Interviewer: A phenylalanine stands out on a helix of our target, a DUF309 domain-containing protein, among mostly polar neighbours. The binder is a nanobody, numbered straight along its chain.

The target: MYSEAYIDYLVHFHGLRDYFECHEILEEHWKENPRGERKLHWVGLIQVAVGLYHHRRSNFIGADRMISNAIRIITTERNELEKLSIDVDQLLFDLSHEQNLINSKAPYAGFEIPINNNDLLEKCRERCTELGCIYGSFSDLSNDDLVHRHTRRDRTEVLEERKEQYRIRQQKRNG

The starting nanobody: EVQLVESGGGVVQPGGSLRLSCVASRIDLSDNIMAWYRQTPGNQRDWLATISSNDRTRYADSVKGRFTVSRDNAKNTVYLQMNSLRPEDTALYYCRDQTLGYWGQGTLVTVSS

Predicted complex (target, then binder):
Amino acid sequence: MYSEAYIDYLVHFHGLRDYFECHEILEEHWKENPRGERKLHWVGLIQVAVGLYHHRRSNFIGADRMISNAIRIITTERNELEKLSIDVDQLLFDLSHEQNLINSKAPYAGFEIPINNNDLLEKCRERCTELGCIYGSFSDLSNDDLVHRHTRRDRTEVLEERKEQYRIRQQKRNG
Amino acid sequence: EVQLVESGGGVVQPGGSLRLSCVASRIDLSDNIMAWYRQTPGNQRDWLATISSNDRTRYADSVKGRFTVSRDNAKNTVYLQMNSLRPEDTALYYCRDQTLGYWGQGTLVTVSS
């Protein structure tokens, strides 16, 4: 029913609060299709995570740009997001509140994507348990590594991990 | 070009009331989330109130109970009713289309005796 990429996105978004990884997961998924077949609703979800990443770092200009673009895309891609069991009206209202915080330069206060399917939520909670996190936990701002992940992460290890995941997917398809 | 035009600002005594209007041209507000902000010189904009396309509202604590946001989609207009005004409400008031990211030019409210 739901792609592994989408479940992984939700888990990283709500369990680990790893917005950089959320971006990587969905960008890779979005690029798996040819350019004429890529769906914009993935871009909308990517921009939600990127906007929160910037807000948590007090980059209010970058956060405003990303959240505003996300709202525009989510508004036009409503039907695709509803297929993902997202309460789009609630999501747009909560994103507008995120804009209010950003435009007032208020500190980051956390965010949840409203999912209206209990089976999907339970699957996400089970995967969070397997990863050692709690679905729906608040961001730990004292965790400097999580907040600044992309500036401190060894990019060689990231690239090797991506190559290994790609190889695994190719083996599953062929074997 | 898209324009959001605020009106209804002016000078009022403490305890008084004003009703601000924000009229949109070249966009239809009926499906959009709209918000009111205010700004004093040298300070950042402060969010005040939000109204969704289905009339759900949120208010900043500083204005809750005194200000009411509403919309009239037939007139393509959003309102801010301001009651029990205080000198600290003196500011330039902006509306914003949160969905499309457009700002109005602002209308000045002065609360003084």

How do they meet?

Designer: Every structure and outcome here is computed, with nothing measured. That phenylalanine, target Phe93, lies against Ser52, Arg56 and Arg58 in the binder's CDR2 loop. CDR1 touches target Leu92 and Ser96, CDR3 reaches target Ile71, Arg72 and Gln99, and the framework hydrogen-bonds to target Asn100. Each step changes the binder, starting from the best design so far, the parent.

Interviewer: Could changing leucine 100 to phenylalanine give the binder a tighter hold?

Designer: No, the predicted hold is looser. In CDR3, Leu100 hydrogen-bonds through its backbone to target Arg72. With phenylalanine, no reliable binding arrangement emerges, so the cause is unclear.

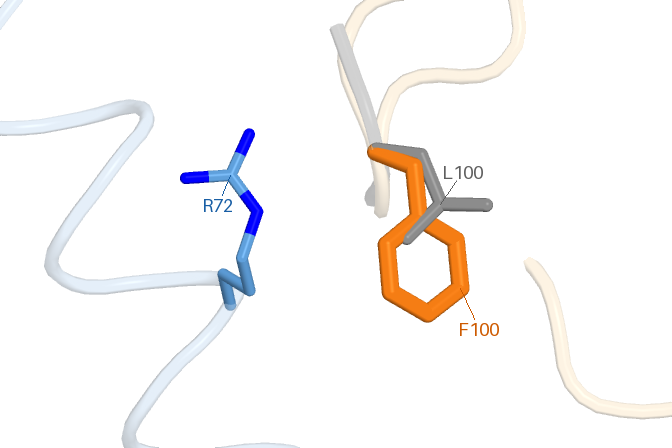
Leucine 100 to phenylalanine near target Arg72, with the old side chain gray, the new one orange and target residues blue. These views use one predicted model apiece and draw its polar contacts as dashes; some don't hold up in repeat predictions, and the text doesn't count them.

Interviewer: Is alanine 35 to glycine favourable or unfavourable for binding?

Designer: Favourable in the prediction, and it enters the parent. Ala35, at the end of CDR1, only grazes target Asn100, and glycine makes no lasting contact. Binder Gln98 gains a hydrogen bond to target Gln99, while framework contacts with target Asn103 and Ser104 disappear. Removing the methyl group may let the binder settle differently.

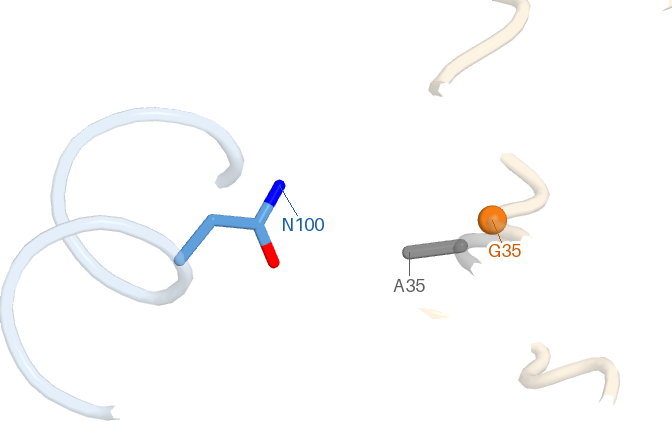
Alanine 35 to glycine, beside target Asn100.

Interviewer: Would arginine 58 to asparagine compromise the hold?

Designer: Yes, severely, as modelled. Arg58 lies against target Phe93 and His97, hydrogen-bonds to the Phe93 backbone and forms a salt bridge with target Asp94. Asparagine, short and neutral, probably cannot cover that span, and the variant cannot be placed with confidence.

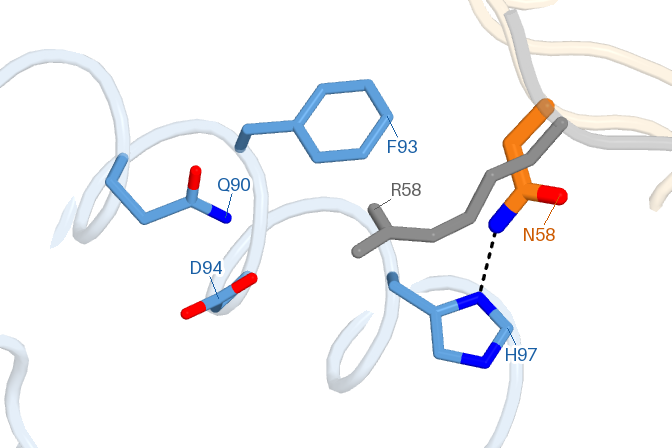
Arginine 58 to asparagine, with target Phe93, Asp94 and His97.

Interviewer: True or false: serine 52 to leucine, with arginine 56 to asparagine, makes a weaker binder.

Designer: True, it is predicted to be much weaker. Both original residues touch target Phe93, and Arg56 also hydrogen-bonds to target Gln90. The variant's placement is uncertain. Leucine might crowd the ring or asparagine might fall short, but the pair cannot be separated.

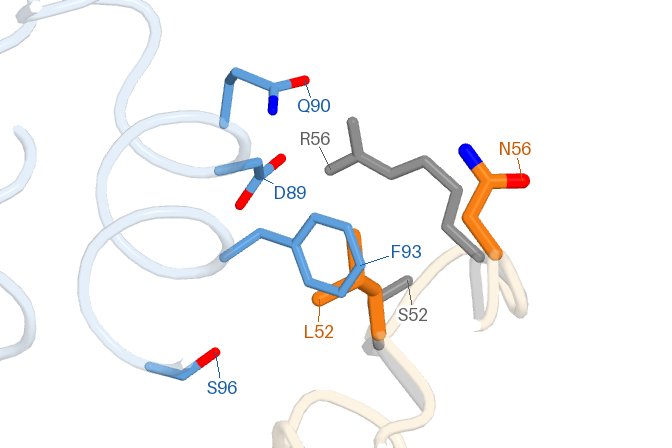
Serine 52 to leucine and arginine 56 to asparagine, overlaid on the parent's pose near target Gln90 and Phe93.

Interviewer: Can you tell me whether asparagine 54 to threonine, with leucine 100 to tyrosine, damages the interface?

Designer: No, predicted binding benefits, and both changes stay. Position 54 in CDR2 has no stable contact either way. Leu100 has none in this parent, whereas Tyr100 rests against target Arg72, and aromatic rings often pair well with arginine. Yet phenylalanine fares worse here on the starting design, so the hydroxyl, Thr54 or the different parent may matter.

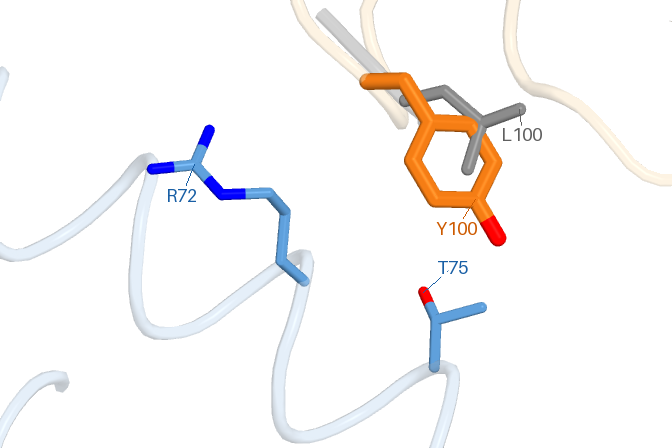
Leucine 100 to tyrosine, with target Arg72 and Thr75.

Interviewer: Could arginine 56 to alanine, plus arginine 96 to leucine, tighten the hold?

Designer: No, the computed hold is far looser. Arg56 engages target Gln90 and Phe93, while binder Arg96 in CDR3 hydrogen-bonds to target Asn103. Neither new side chain can form hydrogen bonds, and no dependable complex appears. Either loss could be responsible.

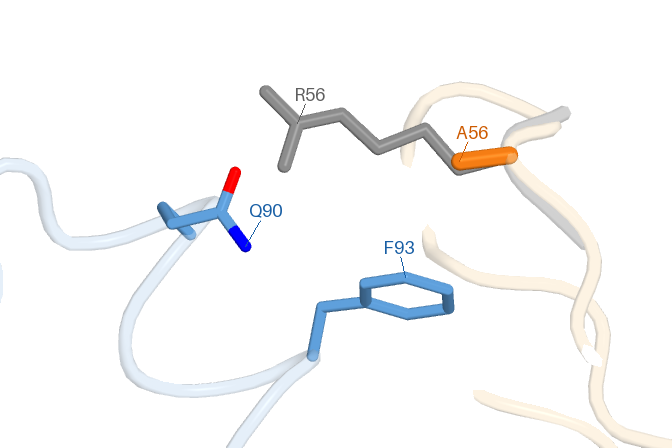
Arginine 56 to alanine, superimposed on the parent's pose beside target Gln90 and Phe93.

Interviewer: And arginine 56 to glutamine with arginine 96 to tyrosine: favourable or unfavourable?

Designer: Unfavourable, by prediction. Gln56 still touches target Phe93 but loses the bond to Gln90. Tyr96 trades the bond to target Asn103 for packing against Gln99. The framework picks up contacts with target Asn103 and Lys105, which apparently do not compensate.

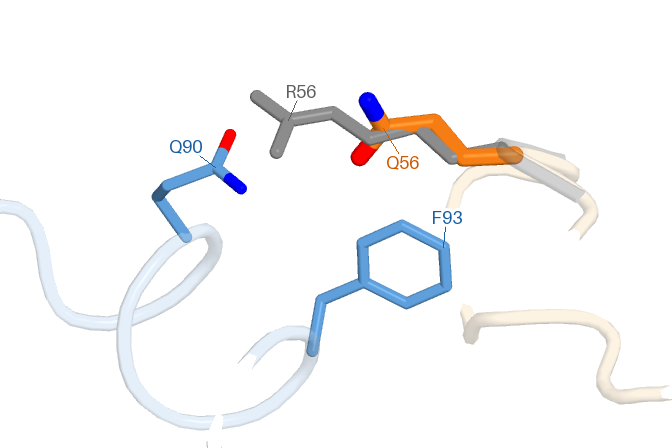
Arginine 56 to glutamine, with target Gln90 and Phe93.

Interviewer: Would aspartate 31 to asparagine, with glutamine 98 to leucine, compromise the hold?

Designer: Yes, the modelled hold weakens. Position 31 in CDR1 makes no regular contact before or after. Gln98 in CDR3 hydrogen-bonds to target Gln99, Asn100 and the Ser96 backbone, whereas leucine merely leans on Ser96. Binder Thr50 gains contact with target Phe93, but I suspect leaving that polar patch without its partner costs more.

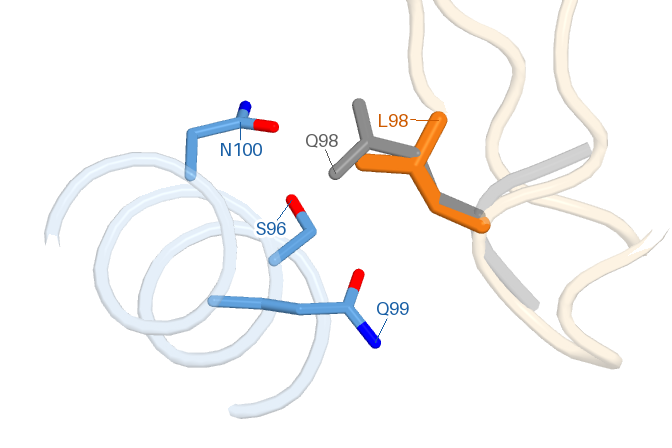
Glutamine 98 to leucine, with target Ser96, Gln99 and Asn100.

Interviewer: True or false: serine 52 to glutamate, with arginine 58 to glutamine, weakens binding.

Designer: True, predicted binding falls sharply, with no trustworthy arrangement. Both positions border target Phe93. Glutamine cannot make the salt bridge of Arg58 to target Asp94, and glutamate adds negative charge near an already acidic surface. Either could hurt.

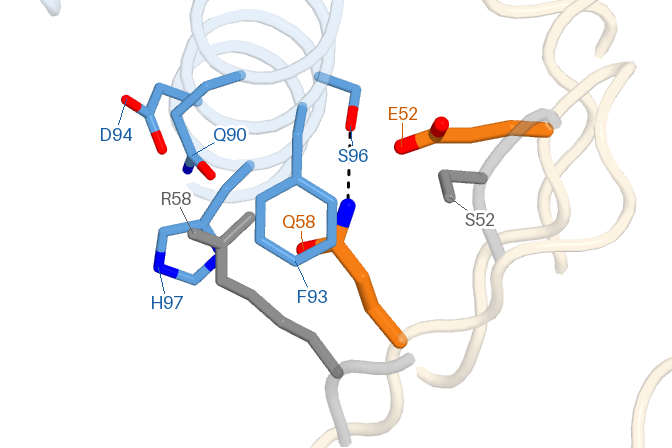
Arginine 58 to glutamine and serine 52 to glutamate, around target Phe93, Asp94 and His97.

Interviewer: Does arginine 56 to histidine damage the interface?

Designer: Yes, binding is expected to suffer. Histidine keeps the contact with target Phe93 and loses the hydrogen bond to Gln90, just as glutamine does. This change comes alone, suggesting that arginine's reach or charge adds something beyond covering the ring.

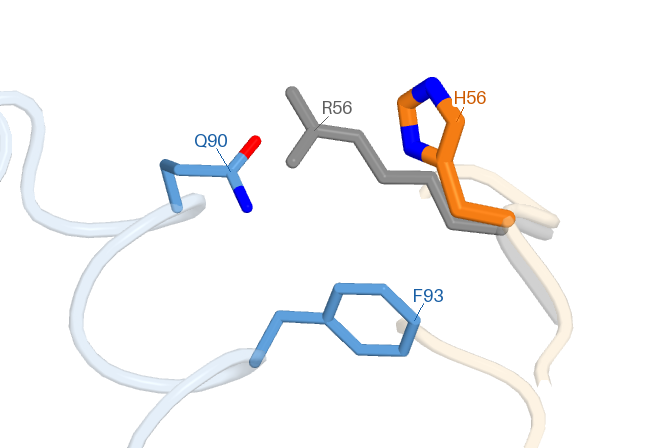
Arginine 56 to histidine, with target Gln90 and Phe93.

Interviewer: Could arginine 58 to glycine give a tighter hold?

Designer: No, a far looser one is predicted. Glycine only brushes target Phe93, and the backbone hydrogen bond, the His97 contact and the Asp94 salt bridge all go. With no side chain, it has nothing to lay across that helix.

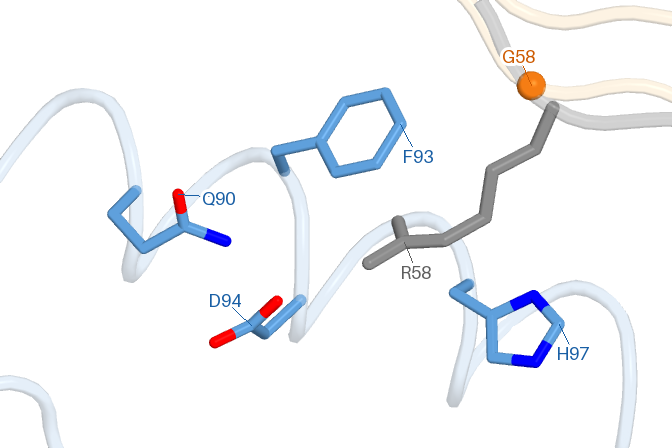
Arginine 58 to glycine, with target Phe93, Asp94 and His97.

Interviewer: Is arginine 58 to lysine favourable or unfavourable?

Designer: Strongly unfavourable, as computed. Lysine retains the positive charge and the contact with target His97, but not those with Phe93 or Asp94. So charge alone seems insufficient. Arginine's flat guanidinium group can lie against a ring while donating several hydrogen bonds, which lysine's tip does less well.

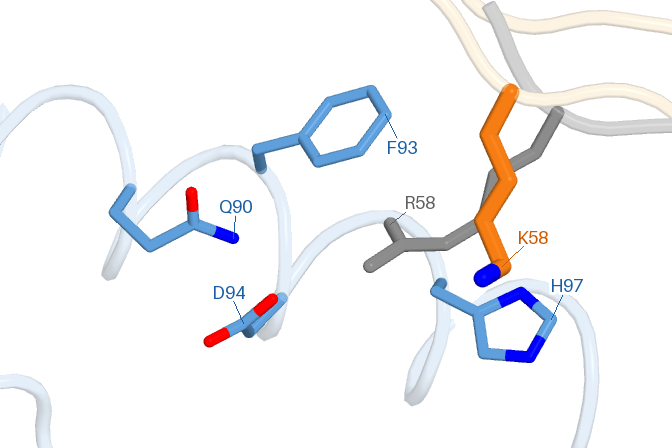
Arginine 58 to lysine, with target Phe93, Asp94 and His97.

Interviewer: Would aspartate 31 to isoleucine, with glycine 101 to glutamine, compromise the hold?

Designer: Unlikely; the predicted hold tightens, and both join the parent. Neither original residue has a persistent contact, nor does Ile31. Gln101 in CDR3 rests on target Ser68 and hydrogen-bonds to target Gln99. Its amide plausibly suits that polar edge, though dropping the charge at 31 may also contribute.

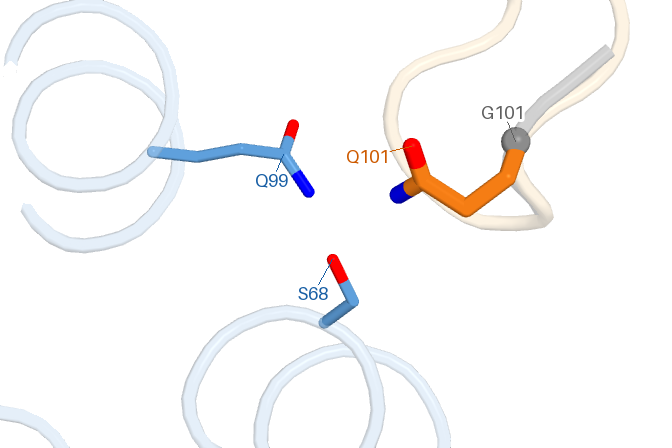
Glycine 101 to glutamine, with target Ser68 and Gln99.

Interviewer: True or false: isoleucine 33 to leucine makes a weaker binder.

Designer: False, it is modelled as stronger and is kept. This CDR1 position still touches target Leu92 but swaps Ser96 for Phe93. Binder Ile31 now meets target Thr75, and Ser52 touches and hydrogen-bonds to target Asp89. Meanwhile, binder Trp47 leaves target His97, and binder Thr50 and Arg56 lose their bonds to target Asn100 and Gln90. Moving one branch of the side chain seems to reseat the interface.

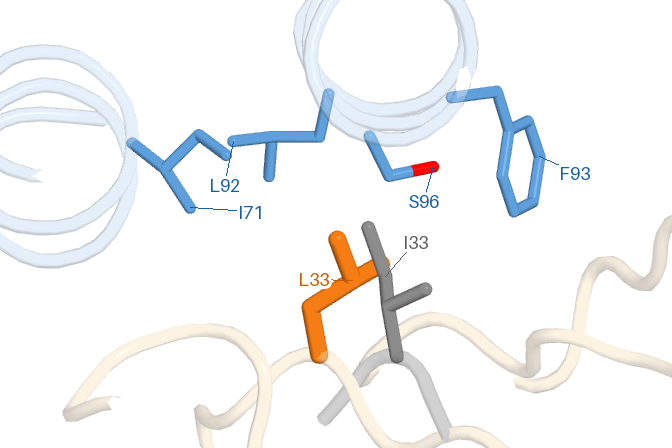
Isoleucine 33 to leucine, among target Ile71, Leu92, Phe93 and Ser96.

Interviewer: Can you say whether leucine 29 to isoleucine, with serine 52 to threonine, damages the interface?

Designer: No, computed binding improves, so both carry forward. Position 29 in CDR1 has no consistent contact either way. Thr52, like serine, hydrogen-bonds to target Asp89 and packs against it and Phe93, while binder Leu33 loses its touch on that ring. These contacts do not explain the gain.

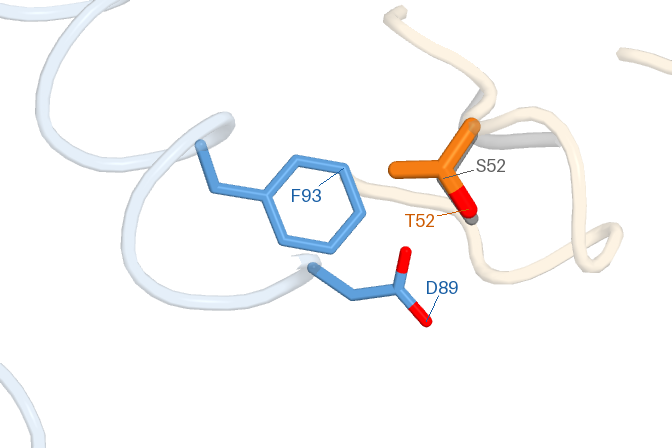
Serine 52 to threonine, with target Asp89 and Phe93.

Interviewer: Could serine 53 to isoleucine tighten the hold?

Designer: No, it is expected to loosen greatly. Ser53 in CDR2 hydrogen-bonds to target Arg78. Isoleucine replaces the hydroxyl with hydrophobic bulk beside a charged group, a plausible reason why the variant finds no convincing position.

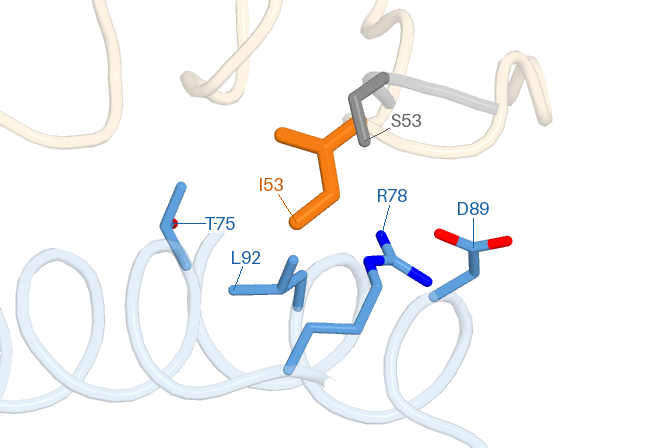
Serine 53 to isoleucine, placed on the parent's pose near target Thr75, Arg78, Asp89 and Leu92.

Interviewer: Is threonine 50 to histidine, with threonine 57 to asparagine, favourable or unfavourable?

Designer: Very unfavourable in the prediction. In CDR2, Thr50 sits against target Phe93 and Thr57 just skims it. Histidine may be too large there, but with paired changes and an unsettled complex, that remains a guess.

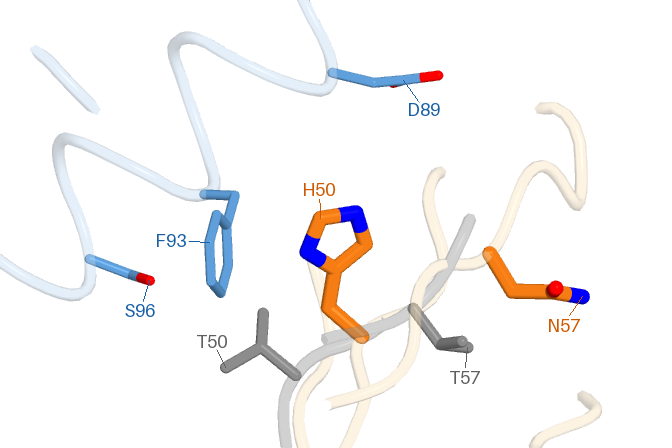
Threonine 50 to histidine and threonine 57 to asparagine, with target Asp89, Phe93 and Ser96.

Interviewer: Would threonine 52 to phenylalanine, with arginine 58 to tryptophan, compromise the hold?

Designer: Yes, the predicted loss is large. Both rings touch target Phe93, but position 52 loses its hydrogen bond to target Asp89, and position 58 loses the one it now makes to target Gln90. Framework contacts with target Asn100 and Ser104 also slip, despite new contacts from binder Trp47, Arg96 and Thr99. Aromatic packing apparently cannot replace the polar links.

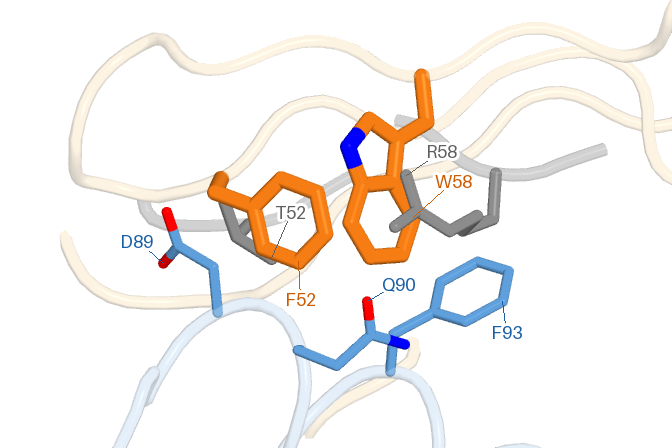
Threonine 52 to phenylalanine and arginine 58 to tryptophan, with target Asp89, Gln90 and Phe93.

Interviewer: Which design comes out best overall?

Designer: The parent carrying Ile29, Ile31, Leu33, Gly35, Thr52, Thr54, Tyr100 and Gln101. It is predicted to bind far better than the start, with a confidently modelled interface.

Its sequence: EVQLVESGGGVVQPGGSLRLSCVASRIDISINLMGWYRQTPGNQRDWLATITSTDRTRYADSVKGRFTVSRDNAKNTVYLQMNSLRPEDTALYYCRDQTYQYWGQGTLVTVSS

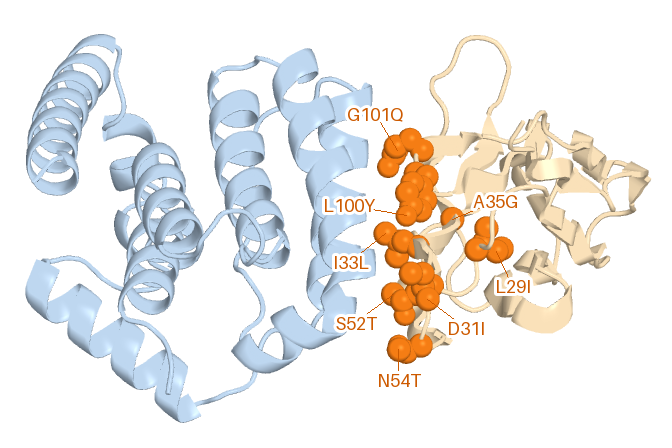
The whole final complex, with the target pale blue, the binder pale orange and side chains that differ from the start as orange spheres.

Interviewer: So what does this target want from a binder?

Designer: The predictions favour surrounding target Phe93 with residues that also serve its polar neighbours. Binder Arg58 covers the ring and bonds to target Gln90, while Arg56 covers it and, in the best design, forms salt bridges with target Asp87 and Asp89. Small hydroxyl-bearing residues fit alongside: binder Thr50 against the ring, Thr52 and Thr54 bonding to target Asp89, and Ser53 to target Arg78.

In CDR1, they favour Leu33 against target Leu92 and tiny Gly35, with Ile31 meeting target Thr75. CDR3 offers mostly hydrogen-bonding side chains: Arg96 and Gln101 to target Gln99, Gln98 to target Ser96, and Thr99 to target Thr75, with Tyr100 against target Arg72. Framework Tyr37 and Trp47 cover target Asn100.

The predictions discourage replacing either CDR2 arginine, even with lysine at 58, or putting isoleucine at 53. With less certainty, since those changes come in pairs, they also argue against large side chains at 50 and 52, and against giving up the polar groups at 96 and 98.